A histidine at the tip of a beta strand marks this site on an esterase from Gemmata massiliana. Helices flank the strand, and a 64-residue minibinder lays a strand of its own alongside it.

Target sequence: MRASNGVVLKTLPKGAPIGKTGGSNEFLAFIEGELKPLIERKYAIDRKRQTLFGHSFGGLFALHVLFSKPEAFQTYVASSPSIWWNDRSVLAEEKAFAEKFAGKIVSARVLVTVGGWEQQAGVKVSKERAEMLRDRRVVDNAKELAARLEKSAVKGLTVAFREFAEEDHGSVVLPAASRGVRFALESP

Starting binder: MDYDLEELFLFIFPPDDFDDDDDDGDFFIIAFMNPDGTQLKLVFLYPKDGELKTEELVLKREKK

Predicted structure:
């Protein structure tokens, strides 16, 4: 069993999970103000090859950072991002990002991944769960977002989309992380 | 792949609190590469017991 612990943050804000409304800016401030300096004191780090990977609501956070402070990382991996959350409010952030940087250079590599069974389940589920998966559109939202970014007027973006056939929300984590690490290692 | 992905697999498993309504498992990996590209430092971040916990793993490029 893994026993190593690096840094323990103080208590998370009540009712504001990381990657959801109300906590994202505080988490980014922790990463930039505390985590990165701590790691840089312990290890030799290339500050131009930093990757943010997040899964589910963590994937939503990765998109939020890309759209609000793209210089924070050079590679972004959004694994099964919960774009459906909060009436898909992250799409307004995407629009603002595309408008703010239209015709400008944002040097970022972006990988968006999903499991193929995250919208239409590959196994029998209750009618209620099947409807929830269909309504959340995890696969289509991610695919459409990646396509919009690829075609946007923002220069310097490398955008990739990967759907892992026959993976659900939980089982996709390993292949997404494996591909995400490889995507980060392909950075110049 | 020059890195040992089995070690990564053991490191990044989702939390045990998964259920039928579990459509998230808030976790993050921040990866830092060293200047010569021979080491990738992974910092795994996850919530637990009202705190944000971290774990660290170093993947080393296999030499040929």
């Amino acid at each position: 069993m893994r026993a190593s612990n690096g840094v323990v943050l103080k208590t998370l804000p009540k009712g504001a999970p990381i990657g959801k409304t109300g906590g994202s800016n505080e988490f980014l401030a922790f990463i930039e103000g505390e985590l990165k300096p701590l790691i840089e004191r312990k290890y030799a780090i290339d500050r131009k090859r930093q990757t943010l990977f997040g899964h589910s609501f963590g994937g939503l956070f990765a998109l939020h950072v890309l759209f609000s402070k793209p210089e924070a990382f050079q590679t972004y991996v959004a694994s099964s991002p919960s774009i459906w959350w909060n009436d898909r409010s992250v799409l307004a952030e995407e629009k603002a990002f595309a408008e703010k940087f239209a015709g400008k250079i944002v040097s970022a590599r972006v990988l968006v991944t999903v499991g193929g069974w995250e919208q239409q389940a590959g196994v029998k589920v209750s009618k209620e769960r099947a409807e929830m998966l269909r309504d959340r559109r995890v696969v289509d939202n991610a695919k459409e977002l990646a396509a919009r970014l690829e075609k946007s007027a923002v220069k310097g973006l490398t955008v990739a989309f990967r759907e892992f056939a026959e993976e659900d929300h939980g089982s996709v984590v390993l292949p997404a992380a494996s591909r995400g690490v490889r995507f980060a290692l392909e950075s110049p | 792949m020059d890195y040992d992905l089995e070690e990564l697999f053991l490191f990044i498993f989702p939390p045990d609190d998964f259920d039928d309504d579990d459509d998230d498992g808030d976790f993050f990996i921040i990866a830092f590469m060293n200047p010569d590209g021979t080491q990738l430092k992974l910092v795994f971040l996850y919530p637990k017991d009202g705190e944000l916990k971290t774990e660290e793993l170093v993947l080393k490029r296999e030499k040929k």

Structures and outcomes alike are computed from modelled interfaces, not measured. Each round makes several changes to the template, the best binder so far, and is compared with it. Since changes come together, explanations are inferences.

What happens on changing aspartate 23 to proline, isoleucine 29 to proline and leucine 45 to phenylalanine?

Result: Predicted affinity decreases sharply, and no reliable pose emerges. In the template, binder Asp23 forms a salt bridge with target Arg136, Leu45 rests on target Phe27 and Leu35, and Ile29 pairs its backbone with target Phe53. Proline lacks an amide hydrogen, so it probably disrupts that strand pairing.

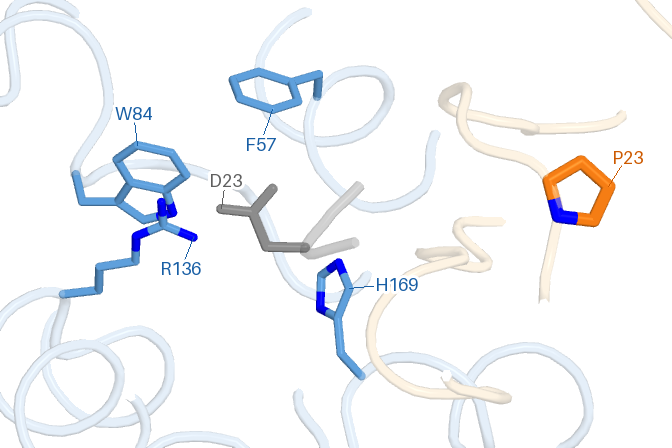
Aspartate 23 to proline, overlaid on the earlier pose near Arg136, with the old side chain gray, the new orange and target residues blue. These views use one predicted model apiece and draw its polar contacts as dashes; the description keeps to bonds found in a majority of the models.

What about tyrosine 3 to leucine, phenylalanine 32 to tyrosine and glutamate 51 to serine?

Result: Predicted affinity decreases. Binder position 3 moves from target Leu185 to Val181, while position 51 stays peripheral. On the binder's first strand, Tyr32 keeps target Ile39, Ile45 and Gln50 but loses Lys36. Its hydroxyl may suit this largely nonpolar pocket poorly.

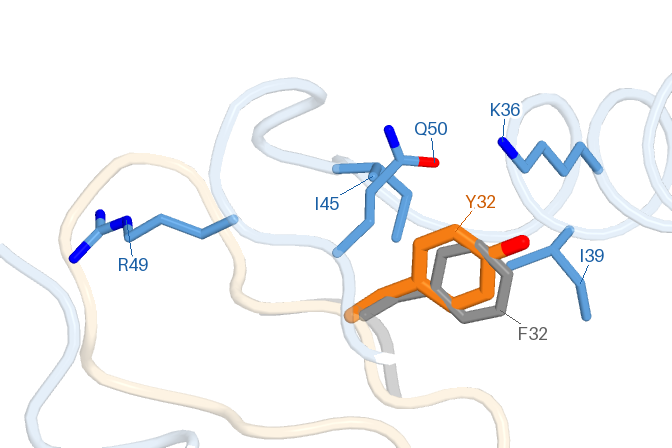
Phenylalanine 32 to tyrosine, with target Lys36, Ile39 and Ile45.

How does the binder take asparagine 34 to aspartate with glutamate 56 to glutamine?

Result: Predicted affinity holds about level. Binder loop position 34 loses its backbone hydrogen bond to target Arg49, and neutral Gln56 gives up a salt bridge with target Lys42 and a hydrogen bond to Tyr43. These polar links appear dispensable, perhaps because water competes for them.

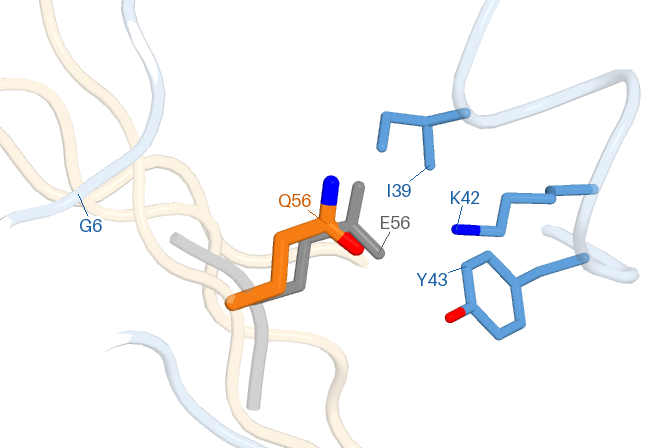
Glutamate 56 to glutamine, with target Lys42 and Tyr43.

What follows from isoleucine 30 to valine and proline 35 to lysine?

Result: There is little change in predicted affinity. Binder Val30 trades target Ile31 for Leu35 and keeps Phe73. In the loop, Lys35 retains proline's contacts and adds a backbone bond to target Ala44, which its amide hydrogen could allow. Losses along the binder's third strand may offset this.

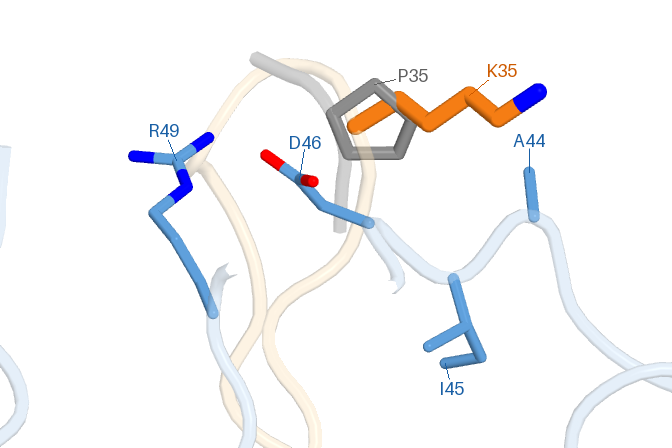
Proline 35 to lysine, with target Ala44, Ile45, Asp46 and Arg49.

Where do aspartate 24 to threonine, isoleucine 29 to tyrosine and lysine 53 to methionine lead?

Result: Predicted affinity stays about the same. Binder Tyr29 preserves the pairing with target Phe53 and hydrogen-bonds to the backbone of Ala177 and Val181, while Met53 spreads over target Gly6 to Val8. Loop position 24, however, loses target Lys20 and Phe57, so gains and losses may cancel.

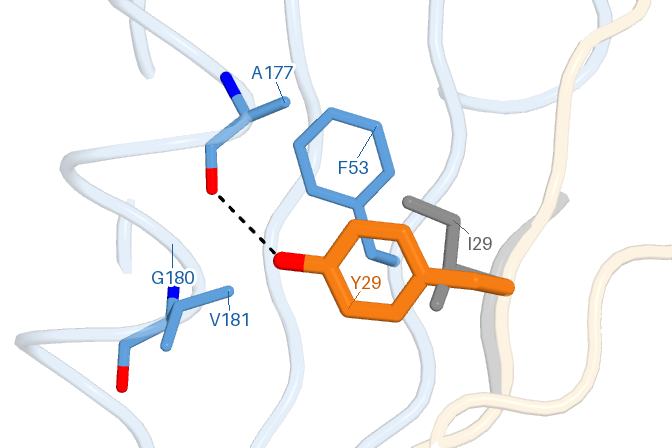
Isoleucine 29 to tyrosine, with target Phe53, Ala177 and Val181.

And isoleucine 29 to lysine, alanine 31 to asparagine and phenylalanine 32 to glutamate?

Result: A large decrease in predicted affinity follows, with no dependable pose. Binder positions 29 and 31 had paired with target Phe53 and Thr51, and Phe32 had lain against target Ile39 and Ile45. Burying charged and polar groups along this greasy strand is probably costly.

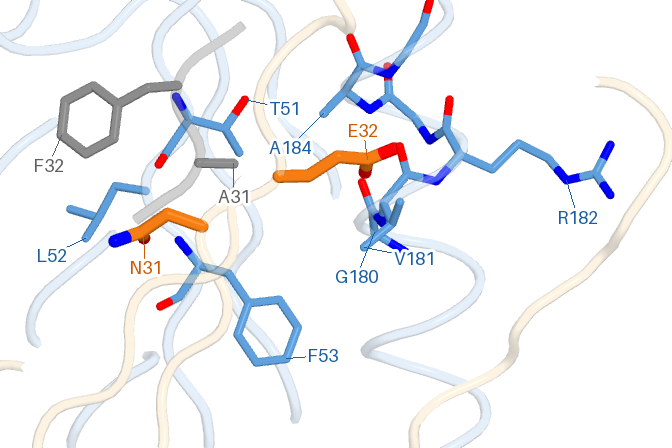
Phenylalanine 32 to glutamate and alanine 31 to asparagine, overlaid on the earlier pose near target Thr51 and Phe53.

What comes of leucine 10 to glutamine and alanine 31 to tyrosine?

Result: Predicted affinity is essentially unchanged. Binder position 10 makes no lasting contact either way. Tyr31 keeps the backbone bond to target Thr51 and extends over Phe53, Val181 and Ala184, but backbone bonds to target Arg49 and Val7 lapse elsewhere. A ring seems to fit here without net benefit.

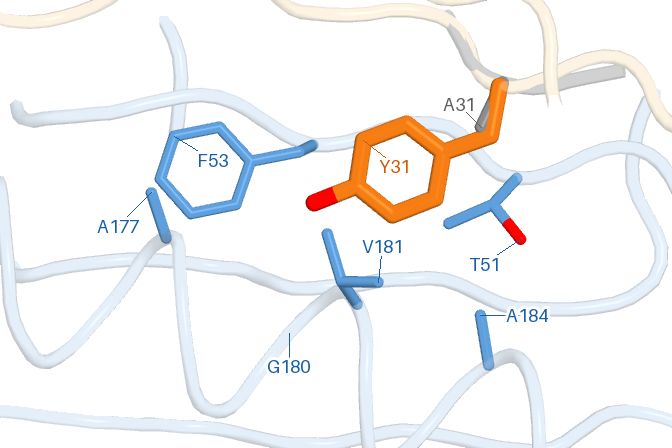
Alanine 31 to tyrosine, with target Thr51, Phe53, Val181 and Ala184.

How do isoleucine 12 to histidine and phenylalanine 27 to leucine fare?

Result: Predicted affinity increases, and this design becomes the template. Binder position 12, which only grazed the target, now stands clear. Leu27 keeps the backbone bond to target His55 and the packing on Phe53, but releases Val173. Binder Phe18 takes up Val173, and Asp20 gains a salt bridge with target Arg129, so the smaller side chain may let that loop settle closer.

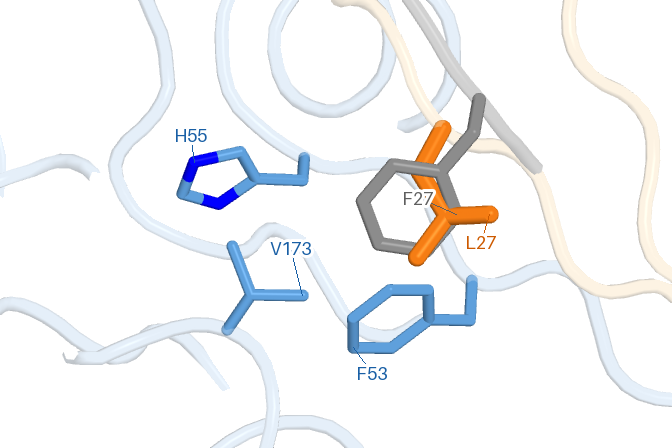
Phenylalanine 27 to leucine, with target Phe53, His55 and Val173.

What of phenylalanine 18 to leucine, isoleucine 29 to aspartate and phenylalanine 32 to methionine?

Result: Predicted affinity decreases, and the binder adopts a different pose. Its Leu18 leaves target Gly170 and Val173 for Trp84, and Met32 exchanges target Lys36 for Tyr43. Asp29 loses both pairing and packing with target Phe53, plausibly because a carboxylate prefers water to an aromatic ring.

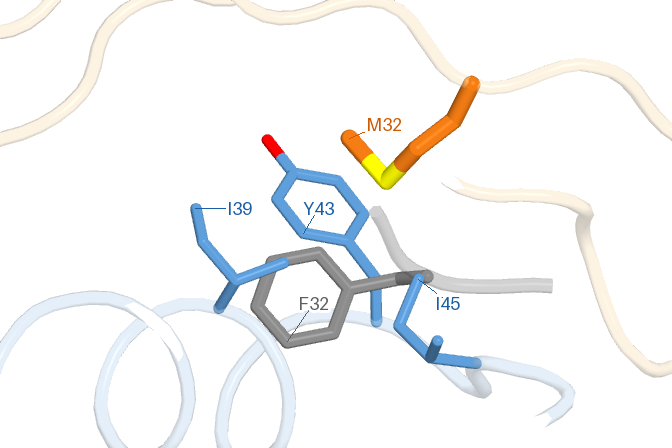
Phenylalanine 32 to methionine, with the old binder overlaid on the new pose near target Ile39, Tyr43 and Ile45.

What is the effect of isoleucine 29 to valine and leucine 59 to threonine?

Result: The pair decreases predicted affinity. Binder Val29 still pairs with and touches target Phe53, while position 59 loses only a glancing contact with target Val181. These local differences explain little, although binder Asp26 also loses target Phe57, and Phe28 loses target Ile18.

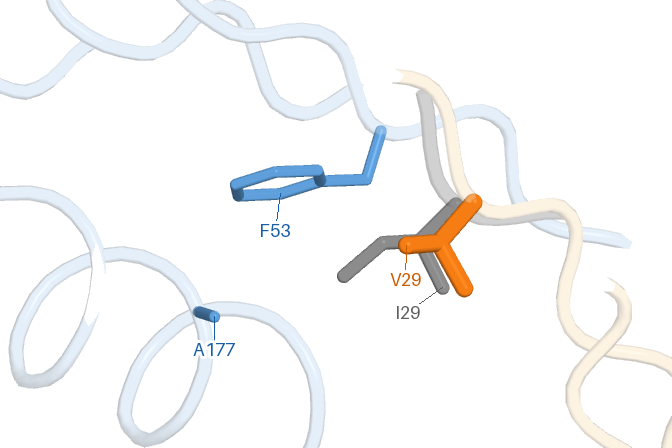
Isoleucine 29 to valine, with target Phe53 and Ala177.

What happens with leucine 5 to phenylalanine and lysine 41 to isoleucine?

Result: An increase in predicted affinity makes this the new template. On the binder's helix, position 5 shifts from target Val181 and Arg182 to Ala177, Ser178 and Val181, where small side chains may leave room for a ring. Ile41 loses lysine's hydrogen bond to target Tyr43 but still packs there, now joined by binder Val58. Nonpolar cover may suit that tyrosine.

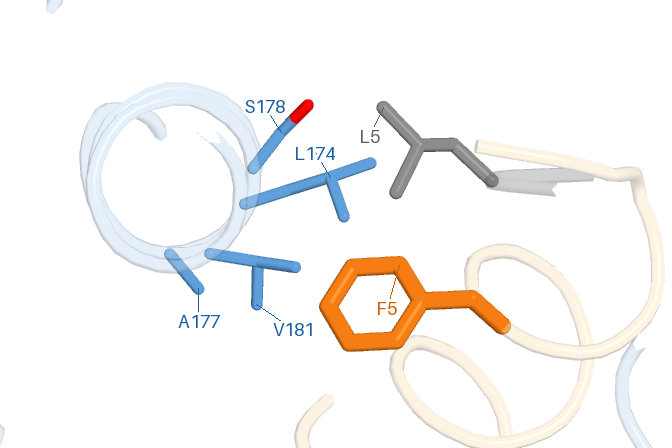
Leucine 5 to phenylalanine, with the old binder overlaid on the new pose near target Ala177, Ser178 and Val181.

How about leucine 40 to serine, leucine 52 to tyrosine and glutamate 55 to serine?

Result: Here predicted affinity decreases. Binder Ser40 still meets target Leu185, though with less nonpolar surface, and position 55 remains out of contact. On the third strand, Leu52 had nestled among target Leu12, Phe27 and Phe30, whereas Tyr52 reaches only Leu12. Tyrosine may be the wrong shape for this pocket.

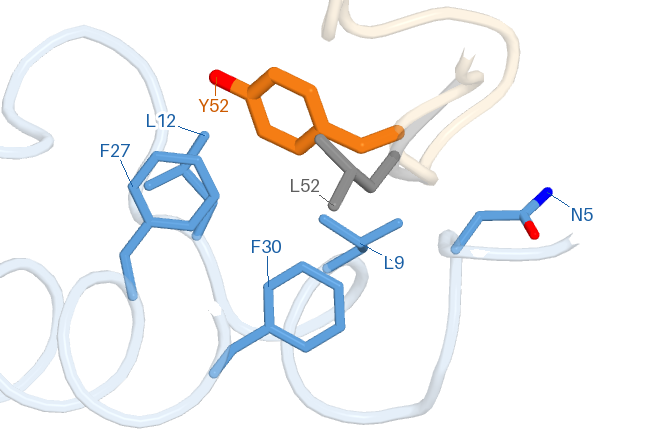
Leucine 52 to tyrosine, with target Leu12, Phe27 and Phe30.

What do phenylalanine 9 to methionine, aspartate 21 to alanine and valine 58 to glutamine do?

Result: Predicted affinity barely moves. Binder Met9 loses target Val173 but keeps Leu174 and Ala177, suggesting that a flexible nonpolar chain can stand in for the ring. Position 21 sheds faint contacts with target Phe57 and Arg136, and Gln58 merely brushes target Tyr43.

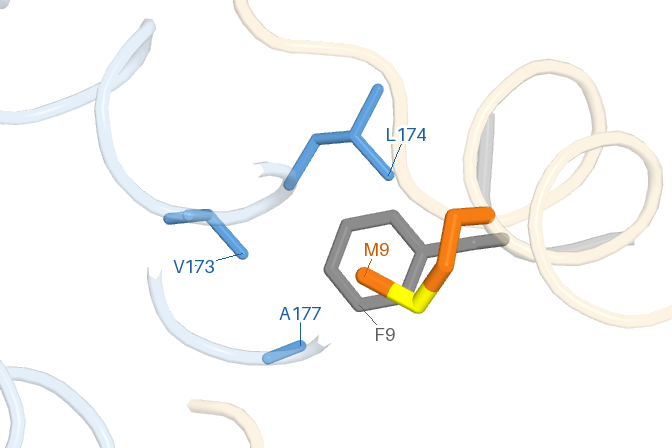
Phenylalanine 9 to methionine, with target Val173, Leu174 and Ala177.

What follows glutamate 51 to lysine and leucine 52 to proline?

Result: Predicted affinity decreases as the pose shifts. Binder position 51 loses a marginal contact with target Thr11. Pro52 leaves target Leu12, Phe27 and Phe30 and only skims Ile18, probably because it is too short for the pocket and distorts the strand.

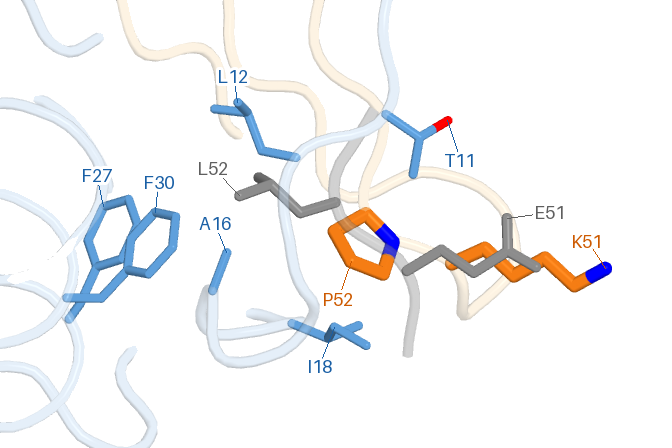
Leucine 52 to proline and glutamate 51 to lysine, with target Thr11, Leu12, Phe27 and Phe30.

And proline 15 to alanine with leucine 52 to lysine?

Result: These changes decrease predicted affinity. In the binder's loop, Ala15 scarcely reaches target Ser171, where proline had packed. Lys52 lies along target Thr11 and Leu12, away from Phe27 and Phe30. Like tyrosine and proline, it misses the aromatic rings that leucine reaches.

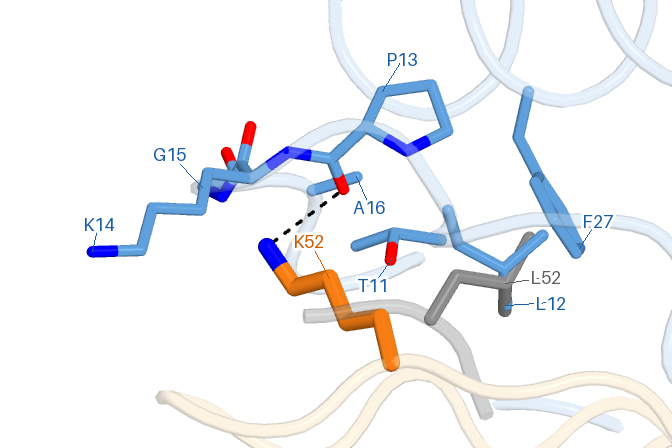
Leucine 52 to lysine, with target Thr11, Leu12 and Phe27.

What comes of leucine 8 to phenylalanine, aspartate 16 to serine and glycine 25 to methionine?

Result: Predicted affinity increases, and all three changes enter the template. Binder position 8, out of contact in the previous template, now packs on target Arg2, a side chain that often lies well against aromatic rings. Loop positions 16 and 25 make no lasting contact before or after, so any contribution would be indirect. Binder Leu52 also gains target Leu9, and Leu40 gains target Ala184.

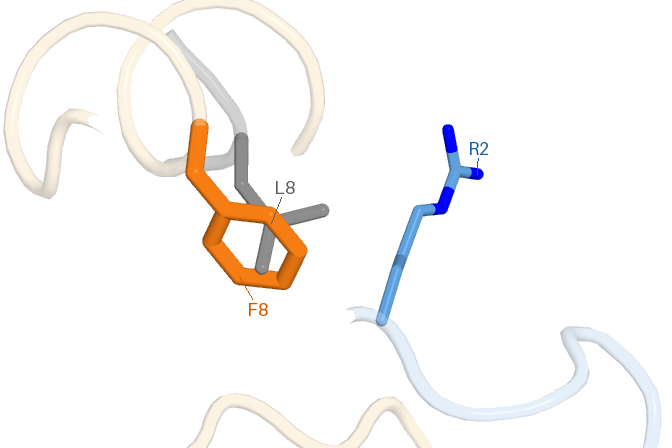
Leucine 8 to phenylalanine, with target Arg2.

How do glutamate 7 to lysine and leucine 45 to arginine turn out?

Result: Predicted affinity decreases. Binder position 7 stays off the interface. On the second strand, Leu45 had packed on target Leu35, while Arg45 finds no stable partner, as might be expected of a charge facing a nonpolar patch.

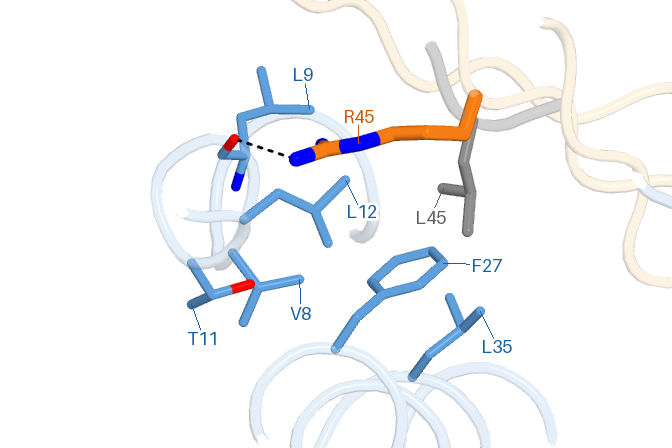
Leucine 45 to arginine, with target Phe27 and Leu35.

What if leucine 45 to arginine comes with threonine 54 to leucine?

Result: Predicted affinity decreases steeply, and the model finds no trustworthy pose. In the template, binder Leu45 touches target Leu35 and Thr54 touches target Leu9. Arginine fared less badly in the previous round, so replacing the strand-favoring threonine may add strain.

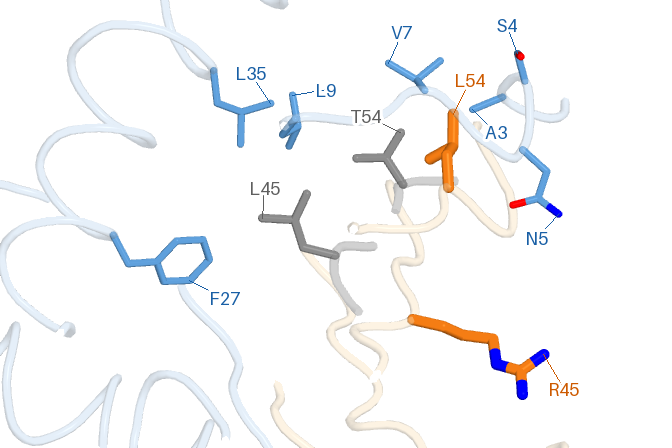
Threonine 54 to leucine and leucine 45 to arginine, overlaid on the earlier pose near target Leu9 and Leu35.

The best design overall is the template carrying Phe5, Phe8, His12, Ser16, Met25, Leu27 and Ile41. Its predicted affinity is far above that of the start, and its interface is modelled with confidence.

Final binder: MDYDFEEFFLFHFPPSDFDDDDDDMDLFIIAFMNPDGTQLILVFLYPKDGELKTEELVLKREKK

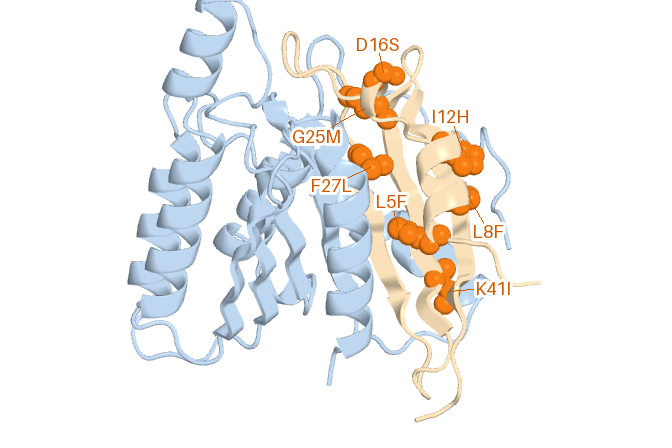
The final complex, with the target pale blue, the binder pale orange and changed side chains as orange spheres.

The predictions favor a binder whose positions 27 to 33 pair with the target backbone from His55 through Phe53 and Thr51 to Arg49. Its side chains there should be largely nonpolar: leucine at 27, phenylalanine at 28 and 32, and isoleucine at 29, where tyrosine is also tolerated.

Around that strand, the favored binder has Phe5 against target Ala177 and Val181, Phe8 against Arg2, Phe18 against His55 and Val173, and Ile41 against Tyr43. It keeps Leu45 on target Leu35, and Leu52 among target Leu9, Leu12 and Phe27. Polar contacts from binder positions 34 and 56 seem to matter less. The predictions argue against proline in the contacting strands, charges at binder positions 29, 32, 45 and 52, and tyrosine at 32 or 52, although each was tried only alongside other changes.